# Variants of an antibody Fv against crossover junction endodeoxyribonuclease

Target, crossover junction endodeoxyribonuclease: MKRTLCFSGLPWPGVQLSQNGRSHWAKKAALTKNARKAAAYLCRSALDGPLPVLKAGTKLNVRLIVLPPDNRRRDESNMIERCKAYYDGIADALELDDCLFHHREQIWLEPKKPGNICIEIDWEEEE

Starting Fv, with heavy (HC) and light (LC) chains each numbered sequentially: VH: QVQLVQSGAEVKKPGASVKVSCKASGYNFALRYMHWVRQAPGQGLEWMGYILPGLGYTKYNEKFRGKATMTSDTSASTAYMELSSLRSDDTAVYYCARDSLLRMIFPYWGQGTTVTVSS VL: DIVMTQSPSTLSASVGDRVTITCKASQDIDYDLAWYQQKPGKAPKLLISDAKTLQSGVPSRFSGSGSGTEFTLTISSLQPDDFATYFCQQYRSDDLTFGQGTKLEIK

Structure prediction before any mutation:
């Protein structure tokens, strides 16, 4: 059975969350933890009901809908990396210790400050 | 409790446009898809597409691309659907509907807005 | 698009009858099917999700069955309030489609 989940309100990910950003290891760890908690909270808030039944290794199909803050050129692989803490938060909210994120083609909207991320997720739920 | 209240009936001439509104309450309007569904007189239901109001992201049924334009005003918790270049076969009841969380099914509907296109 | 075909288009029945409405999908939709009831001048009302799960407040005389490409809605003992038009809807595809409807009329 197909299940779908959509949630937004994720802050524009700071450059420190990408592999290319410069930061102290302790500061990057704290920022990553906060982003992960925010995504877990928003994902659980979007679950209006009991937690769906998911097995370890469940394939999560994920699509980023990107509202960038400005017209700067950005690539999709960098955006996936900057959102990594968000994906970890989704796994936390769905109580998955090990899962596979299959990234679909991203949707990029016309820029609007301060920027925002929406995440669409779909998966197969067993009977 | 979720409520969807639509604007009143419209009578239009061919070639005109119409903008139907759907005011939502009882949930976070910006964070949930709002769908539009058409029903021509004596006919079945046709899904037209949806909007995610917080981002303004839209998906259209290809049949209605270029005919329908879905927008929203998050400060007013209101979704809009505009039909352009109206023809007599655009005469229908237009519903807004909100899906359920884990399934794209419709537990919540507006009361419908009748749009009549006649010369 | 996934085409949903209902049969019959019109069904005449009496209070107390058992009625069955069918819905066929043009491709396998697993269990991703909903049923709606619509009375004249009213919005549709969701009755069943996931082919067979009754929604809260829906009388137990309504039941759904099927999977894959063939689905049925059954009313075990028809009541006066049940004369309406019934629609199936698939949500397996991101492009949502409804059946053309089955009008249930009093005989």
């Amino acid at each position: 059975m197909k299940r779908t989940l959509c949630f937004s309100g994720l802050p524009w990910p700071g450059v420190q969350l990408s592999q290319n950003g410069r930061s102290h290891w302790a500061k990057k760890a704290a920022l990553t933890k906060n982003a992960r908690k925010a995504a877990a909270y928003l994902c659980r808030s979007a679950l209006d009901g009991p937690l769906p039944v998911l097995k370890a290794g469940t394939k999560l199909n994920v699509r980023l809908i990107v509202l960038p803050p400005d017209n700067r050129r950005r690539d999709e692989s960098n955006m996936i990396e900057r959102c990594k803490a968000y994906y970890d938060g989704i796994a936390d909210a769905l109580e998955l210790d090990d899962c596979l994120f299959h990234h679909r083609e991203q949707i990029w909207l016309e820029p609007k400050k301060p920027g925002n991320i929406c995440i669409e997720i779909d998966w197969e739920e067993e009977e | 409790q979720v409520q969807l209240v639509q604007s009143g009936a419209e009578v239009k001439k061919p070639g005109a446009s119409v903008k139907v509104s759907c005011k939502a309450s009882g949930y976070n309007f910006a964070l949930r898809y709002m769908h539009w569904v058409r029903q021509a007189p004596g006919q079945g239901l046709e899904w037209m597409g949806y909007i995610l109001p917080g981002l303004g992201y839209t998906k259209y049924n290809e049949k209605f691309r270029g005919k329908a334009t879905m927008t929203s005003d998050t400060s007013a918790s209101t979704a809009y659907m505009e039909l352009s270049s109206l023809r007599s076969d655009d005469t229908a009841v237009y519903y807004c509907a909100r899906d359920s969380l884990l399934r794209m099914i419709f537990p919540y509907w507006g009361q419908g807005t009748t749009v009549t296109v006649s010369s | 698009d996934i085409v949903m075909t209902q049969s019959p288009s019109t069904l005449s029945a009496s209070v107390g009858d058992r009625v069955t409405i069918t819905c066929k999908a043009s491709q396998d939709i697993d269990y991703d099917l909903a049923w709606y009831q619509q009375k004249p001048g009213k919005a549709p009302k969701l009755l069943i999700s996931d082919a067979k799960t009754l929604q809260s407040g829906v009388p137990s005389r309504f039941s759904g069955s099927g999977s894959g490409t063939e689905f049925t809605l059954t009313i075990s003992s028809l009541q006066p309030d049940d004369f309406a038009t019934y629609f199936c809807q698939q949500y397996r595809s991101d492009d949502l489609t409804f059946g053309q409807g089955t009008k249930l009329e009093i005989k």

All structures and binding effects described here were predicted by computation rather than measured.

## HC Leu102Thr + HC Arg103Glu

This pair of CDR-H3 replacements was predicted to leave the Fv binding far less tightly than the starting design. HC Leu102 had formed a main-chain hydrogen bond with target Thr4, and both original residues had rested against target Arg3. Glutamate might have relieved the repulsion between HC Arg103 and that arginine, but the mutant could not be placed reliably, so the cause remained unclear.

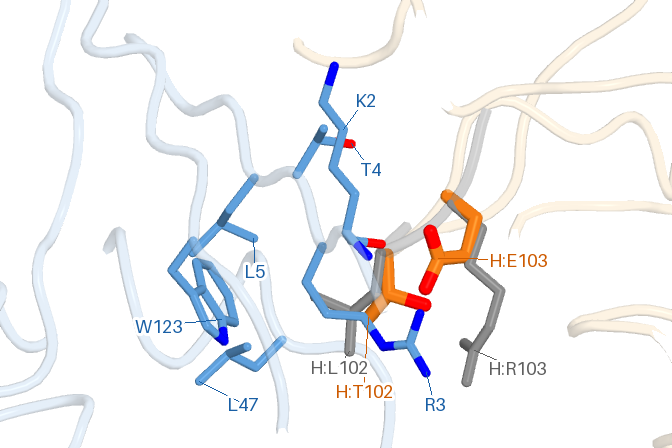
HC Leu102Thr + HC Arg103Glu on the earlier pose, with old side chains gray, new ones orange, and target residues, including Arg3 and Thr4, blue. In every panel, a dashed line is a polar contact in that particular model; the discussion ignores those that don't recur across predictions.

## HC Leu31Gly + HC Gly54Ser

Within the binder, this change greatly increased predicted affinity. In CDR-H2, HC Gly54 had made no stable contact, whereas serine hydrogen-bonded to Ser8 in a target loop. In CDR-H1, HC position 31 only grazed target Cys6 and Ser8, before and after. Elsewhere, HC Leu52 gained packing against target Cys6 and HC Leu102 against target Leu5, while HC Leu101 lost target Asp48. Either the new hydroxyl or the removal of a little-used leucine may have helped. Both replacements entered the running best.

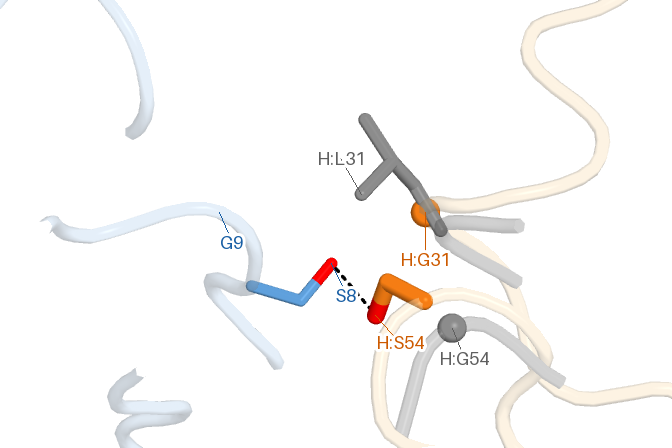
HC Leu31Gly + HC Gly54Ser with target Ser8 and Gly9.

## HC Leu52Met + HC Leu55Tyr

This mutant was expected to bind much more weakly than the running best. In CDR-H2, HC Leu52 had covered target Cys6, Ser8 and Cys118, while HC Leu55 had occupied a hydrophobic patch of target Ile65, Leu67, Leu109 and Cys118. The longer methionine or bulkier tyrosine may have fitted poorly, although no dependable structure emerged to show it.

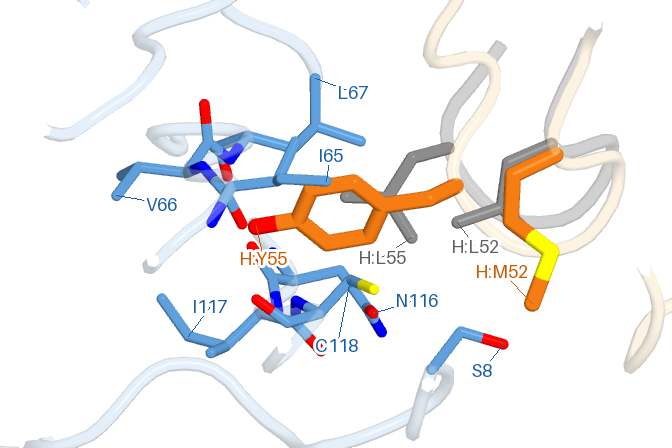
HC Leu52Met + HC Leu55Tyr on the earlier pose, with target Ser8, Ile65, Leu67 and Cys118.

## HC Tyr33Ile + HC Leu55Phe

Grafting these replacements onto the running best sharply loosened its modelled grip. HC Tyr33 in CDR-H1 had lain against target Cys6 and made a hydrogen bond to target Glu120 that isoleucine could not supply. Phenylalanine kept HC position 55 hydrophobic but changed its shape. The mutant's placement was uncertain, and the two effects could not be separated.

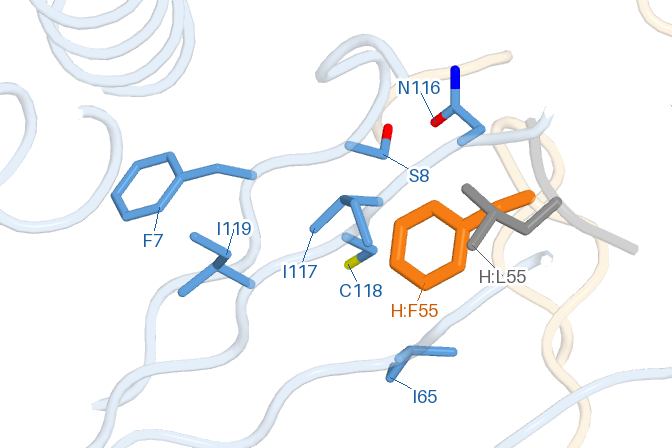
HC Leu55Phe on the earlier pose, with target Ile65 and Cys118.

## HC Leu55His + LC Arg92Tyr

The model suggested that this pair severely hindered recognition of the target. In CDR-L3, LC Arg92 had formed a salt bridge with target Glu124 and a backbone hydrogen bond to target Lys2. Tyrosine removed the charge, while HC His55 offered a polar ring to the hydrophobic patch. Either was plausibly costly, but no reliable complex was obtained.

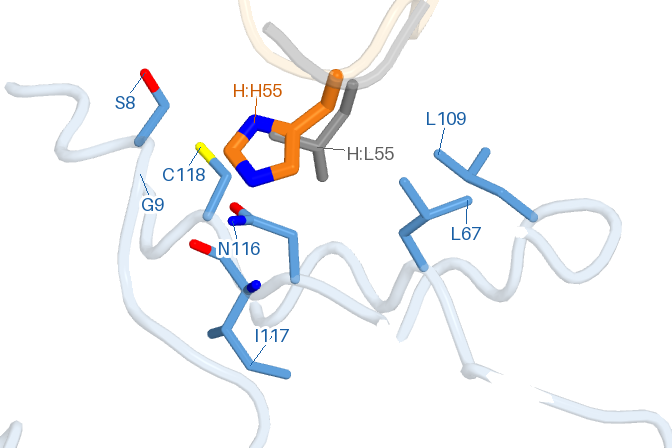
HC Leu55His on the earlier pose, with target Leu67, Leu109 and Cys118.

## HC Leu102Ser + LC Asp30His

These replacements were predicted to leave the Fv binding far less tightly. HC Ser102 kept the main-chain bond to target Thr4 but lost leucine's packing against target Leu5, Pro52 and Trp123. In CDR-L1, LC Asp30 had hydrogen-bonded to the backbone of target Met1, whereas histidine merely brushed target Glu124. LC Asp32 also lost its packing against that methionine. These losses probably outweighed new contacts made by HC Leu101 and HC Arg103.

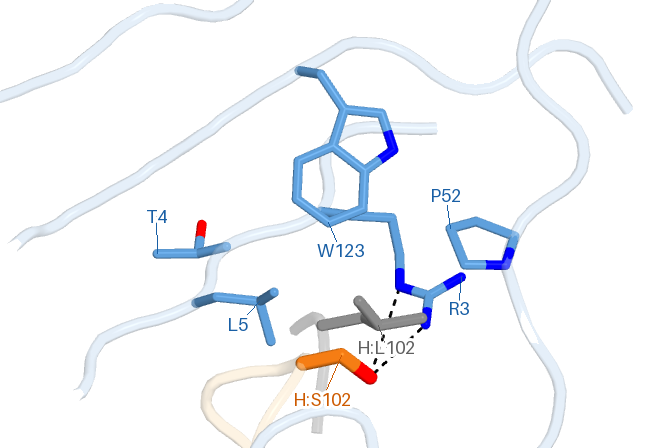
HC Leu102Ser with target Thr4, Leu5, Pro52 and Trp123.

## HC Ser54Phe + HC Tyr57Arg

Much weaker binding than the running best was expected of this CDR-H2 mutant. Phenylalanine lacked the hydroxyl with which HC Ser54 had engaged target Ser8. Arginine put a charge where HC Tyr57 had lain across the nonpolar target residues Ile65, Ile107 and Leu109. Without a trustworthy pose, both mismatches remained inferences.

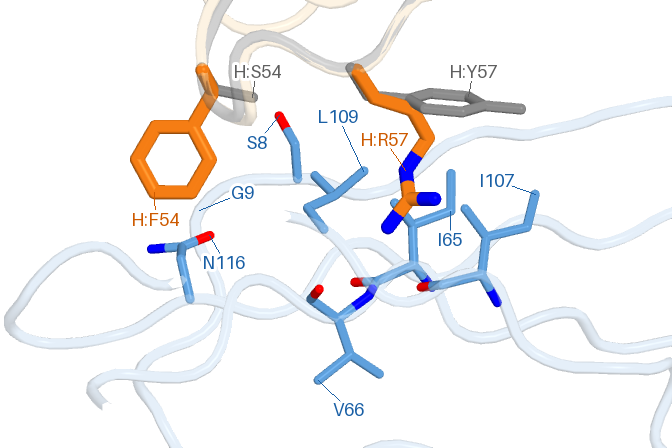
HC Ser54Phe + HC Tyr57Arg on the earlier pose, with target Ser8, Ile65, Ile107 and Leu109.

## HC Tyr50Asn + HC Leu102Thr

Adding this pair to the running best improved its computed grip. HC Tyr50 in CDR-H2 had only skimmed target Glu120, and asparagine made no lasting contact. HC Thr102 gave up target Pro52 and Trp123 but kept the bond to target Thr4. Unlike serine, it still packed against target Leu5, presumably through its methyl group. Elsewhere, HC Arg32 and HC Arg98 gained salt bridges with target Asp48, and HC Tyr33 added packing against target Glu120.

The benefit may therefore have been indirect, and neither replacement could be credited alone. Threonine's acceptance here also cast suspicion on HC Arg103Glu in the first mutant, although the backgrounds differed. HC Asn50 and HC Thr102 were carried forward.

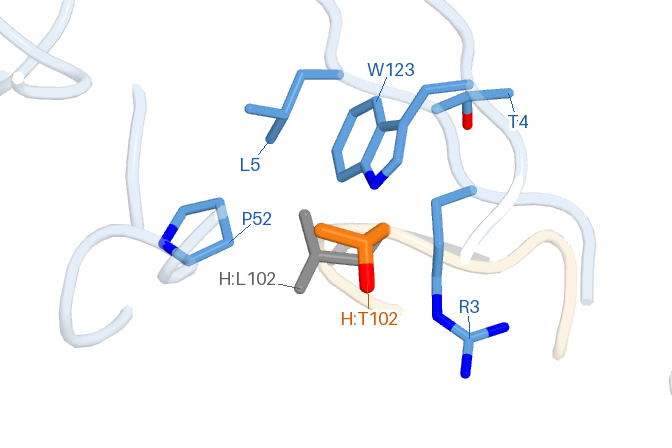
HC Leu102Thr with target Thr4, Leu5, Pro52 and Trp123.

## HC Leu101Gln + LC Thr53Arg

Modelling suggested that this pair had little effect on recognition. HC Leu101 in CDR-H3 had contacted target Leu5 and Leu47. Glutamine instead lay against target Leu5 and Cys6, and hydrogen-bonded to the Cys6 backbone and to target Asp48. The cost of desolvating an amide may have offset those bonds. LC position 53 in CDR-L2 made no persistent contact with either side chain. The running best was retained.

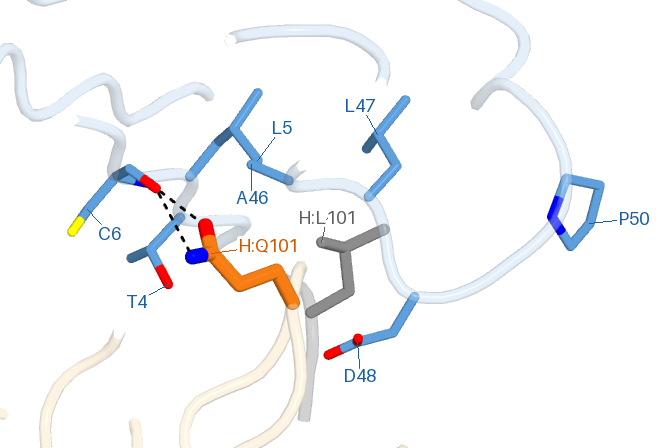
HC Leu101Gln with target Leu5, Cys6, Leu47 and Asp48.

## HC Gly31Asn + HC Tyr33Glu

These CDR-H1 replacements were predicted to make binding far less tight. In the running best, the HC Gly31 backbone hydrogen-bonded to target Ser8, an arrangement that a side chain might disturb. HC Glu33 replaced a ring packed against target Cys6 and Glu120 with a charge likely to repel the latter. The modelled complex was too uncertain to test either explanation.

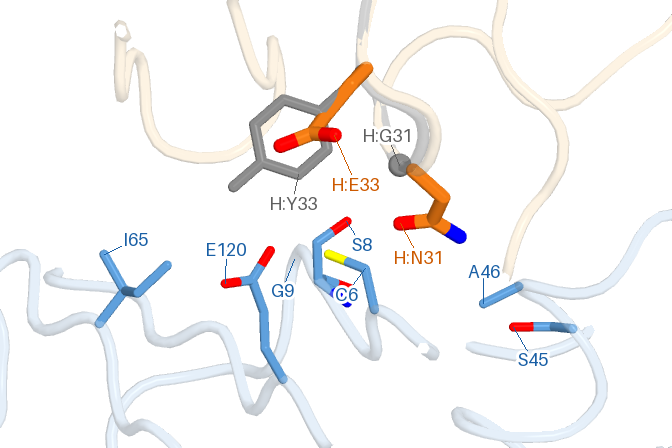
HC Gly31Asn + HC Tyr33Glu on the earlier pose, with target Cys6, Ser8 and Glu120.

## HC Arg98His + LC Tyr31Phe

This change greatly decreased the binder's computed affinity. HC Arg98 in CDR-H3 had formed a salt bridge with target Asp48, which a shorter, mostly neutral histidine was unlikely to preserve. LC Tyr31 in CDR-L1 had contacted target Met1 and Glu127, hydrogen-bonding to the latter, and phenylalanine lacked its hydroxyl. Both polar interactions may have been lost, though no clear binding mode emerged.

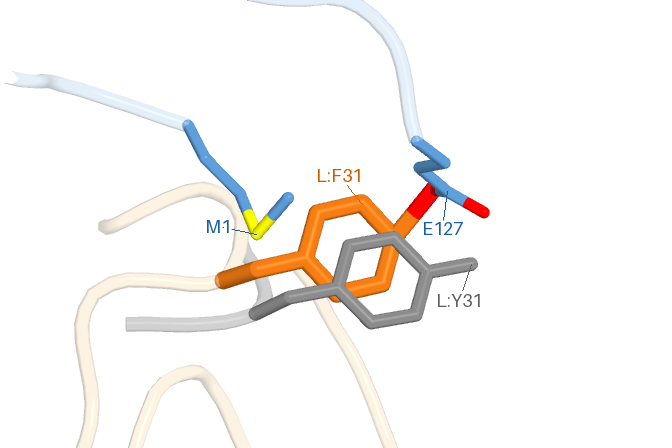
LC Tyr31Phe with target Met1 and Glu127.

## HC Gly31Asp + HC Leu55Gly

This mutant was expected to show far weaker binding than the running best. Aspartate added bulk and charge beside target Ser8, while glycine removed the side chain that had covered the target patch around Ile65 and Leu67. Lost hydrophobic packing was a plausible contributor, but the mutant's position on the target was unresolved.

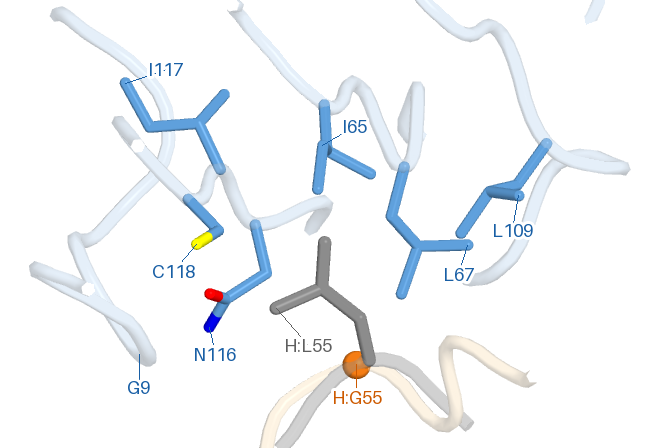
HC Leu55Gly on the earlier pose, with target Ile65, Leu67, Leu109 and Cys118.

## HC Tyr57Gln + LC Asp32Glu

Grafted onto the running best, this pair greatly loosened its predicted grip. Glutamine removed the ring that had spanned target Ile65, Ile107 and Leu109. LC Asp32 in CDR-L1 had fitted against target Met1 and Lys2 and hydrogen-bonded to the Lys2 backbone, a geometry that an extra methylene could upset. No credible pose was available to distinguish these possibilities.

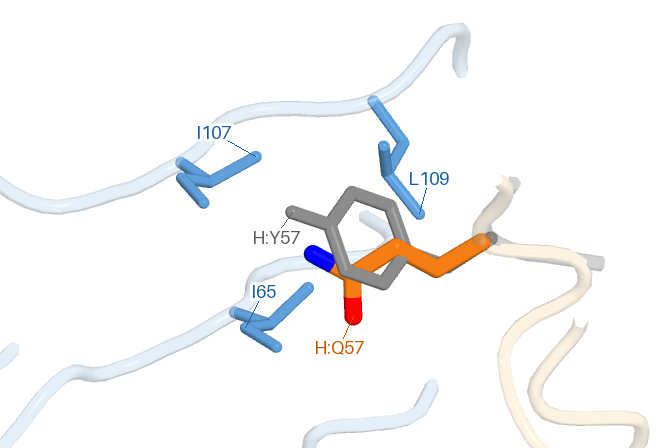
HC Tyr57Gln on the earlier pose, with target Ile65, Ile107 and Leu109.

## HC Gly31Asp + LC Asp50Glu

The model indicated that these replacements strongly hindered recognition. HC Asp31 hydrogen-bonded to target Ser8 in place of glycine's backbone bond. In CDR-L2, LC Glu50 retained both the packing against target Met1 and the salt bridge with target Arg3. HC Leu52 lost target Cys6 and Ser8, while HC Leu101 gained target Ala46 and Asp48. These shifts did not readily explain so large a decline.

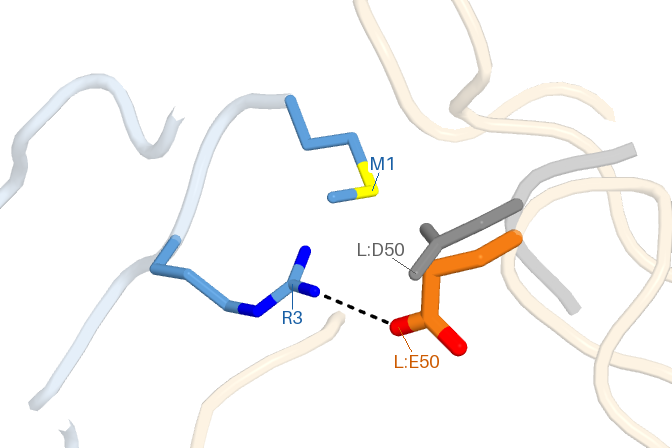
LC Asp50Glu with target Met1 and Arg3.

## The overall best and the target's preferences

The best design carried HC Leu31Gly + HC Tyr50Asn + HC Gly54Ser + HC Leu102Thr. Its interface was modelled confidently, and its predicted binding far exceeded that of the starting Fv.

Final sequence: VH: QVQLVQSGAEVKKPGASVKVSCKASGYNFAGRYMHWVRQAPGQGLEWMGNILPSLGYTKYNEKFRGKATMTSDTSASTAYMELSSLRSDDTAVYYCARDSLTRMIFPYWGQGTTVTVSS VL: DIVMTQSPSTLSASVGDRVTITCKASQDIDYDLAWYQQKPGKAPKLLISDAKTLQSGVPSRFSGSGSGTEFTLTISSLQPDDFATYFCQQYRSDDLTFGQGTKLEIK

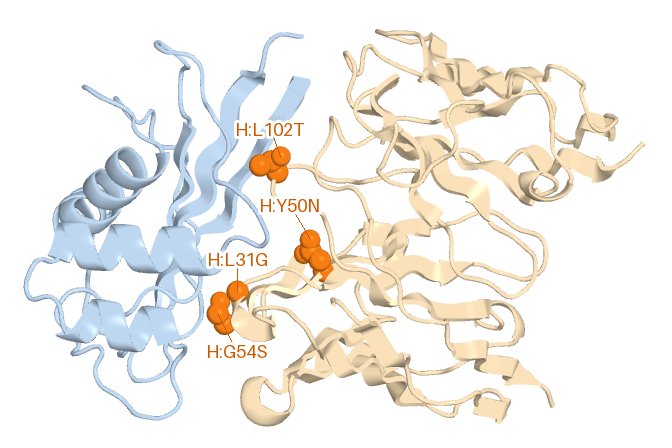
The final complex, with the target pale blue, the binder pale orange, and side chains differing from the start as orange spheres.

The predictions favored leucines at HC 52 and 55 and tyrosine at HC 57 over the target's hydrophobic surface, with HC Tyr33 engaging target Cys6 and Glu120. Near target Ser8, they favored small residues, HC Gly31 and HC Ser54. At HC 102, threonine, paired with HC Asn50, kept both the main-chain bond to target Thr4 and packing against target Leu5. HC 101 accommodated leucine or glutamine.

Around this core, the favored design matched charges: HC Arg32 and HC Arg98 with target Asp48, LC Asp50 with target Arg3, LC Asp94 with target Lys2, LC Arg92 with target Glu124, and LC Lys52 with target Glu127. LC Asp30, LC Tyr31 and LC Asp32 held the target's N-terminus.

Because replacements came in pairs, individual penalties remained inferred. The predictions nevertheless disfavored mutants that put a ring or glycine at HC 55, replaced the tyrosines at HC 33, HC 57 or LC 31, enlarged HC Gly31, removed salt-bridging arginines, or lengthened LC Asp32 or LC Asp50.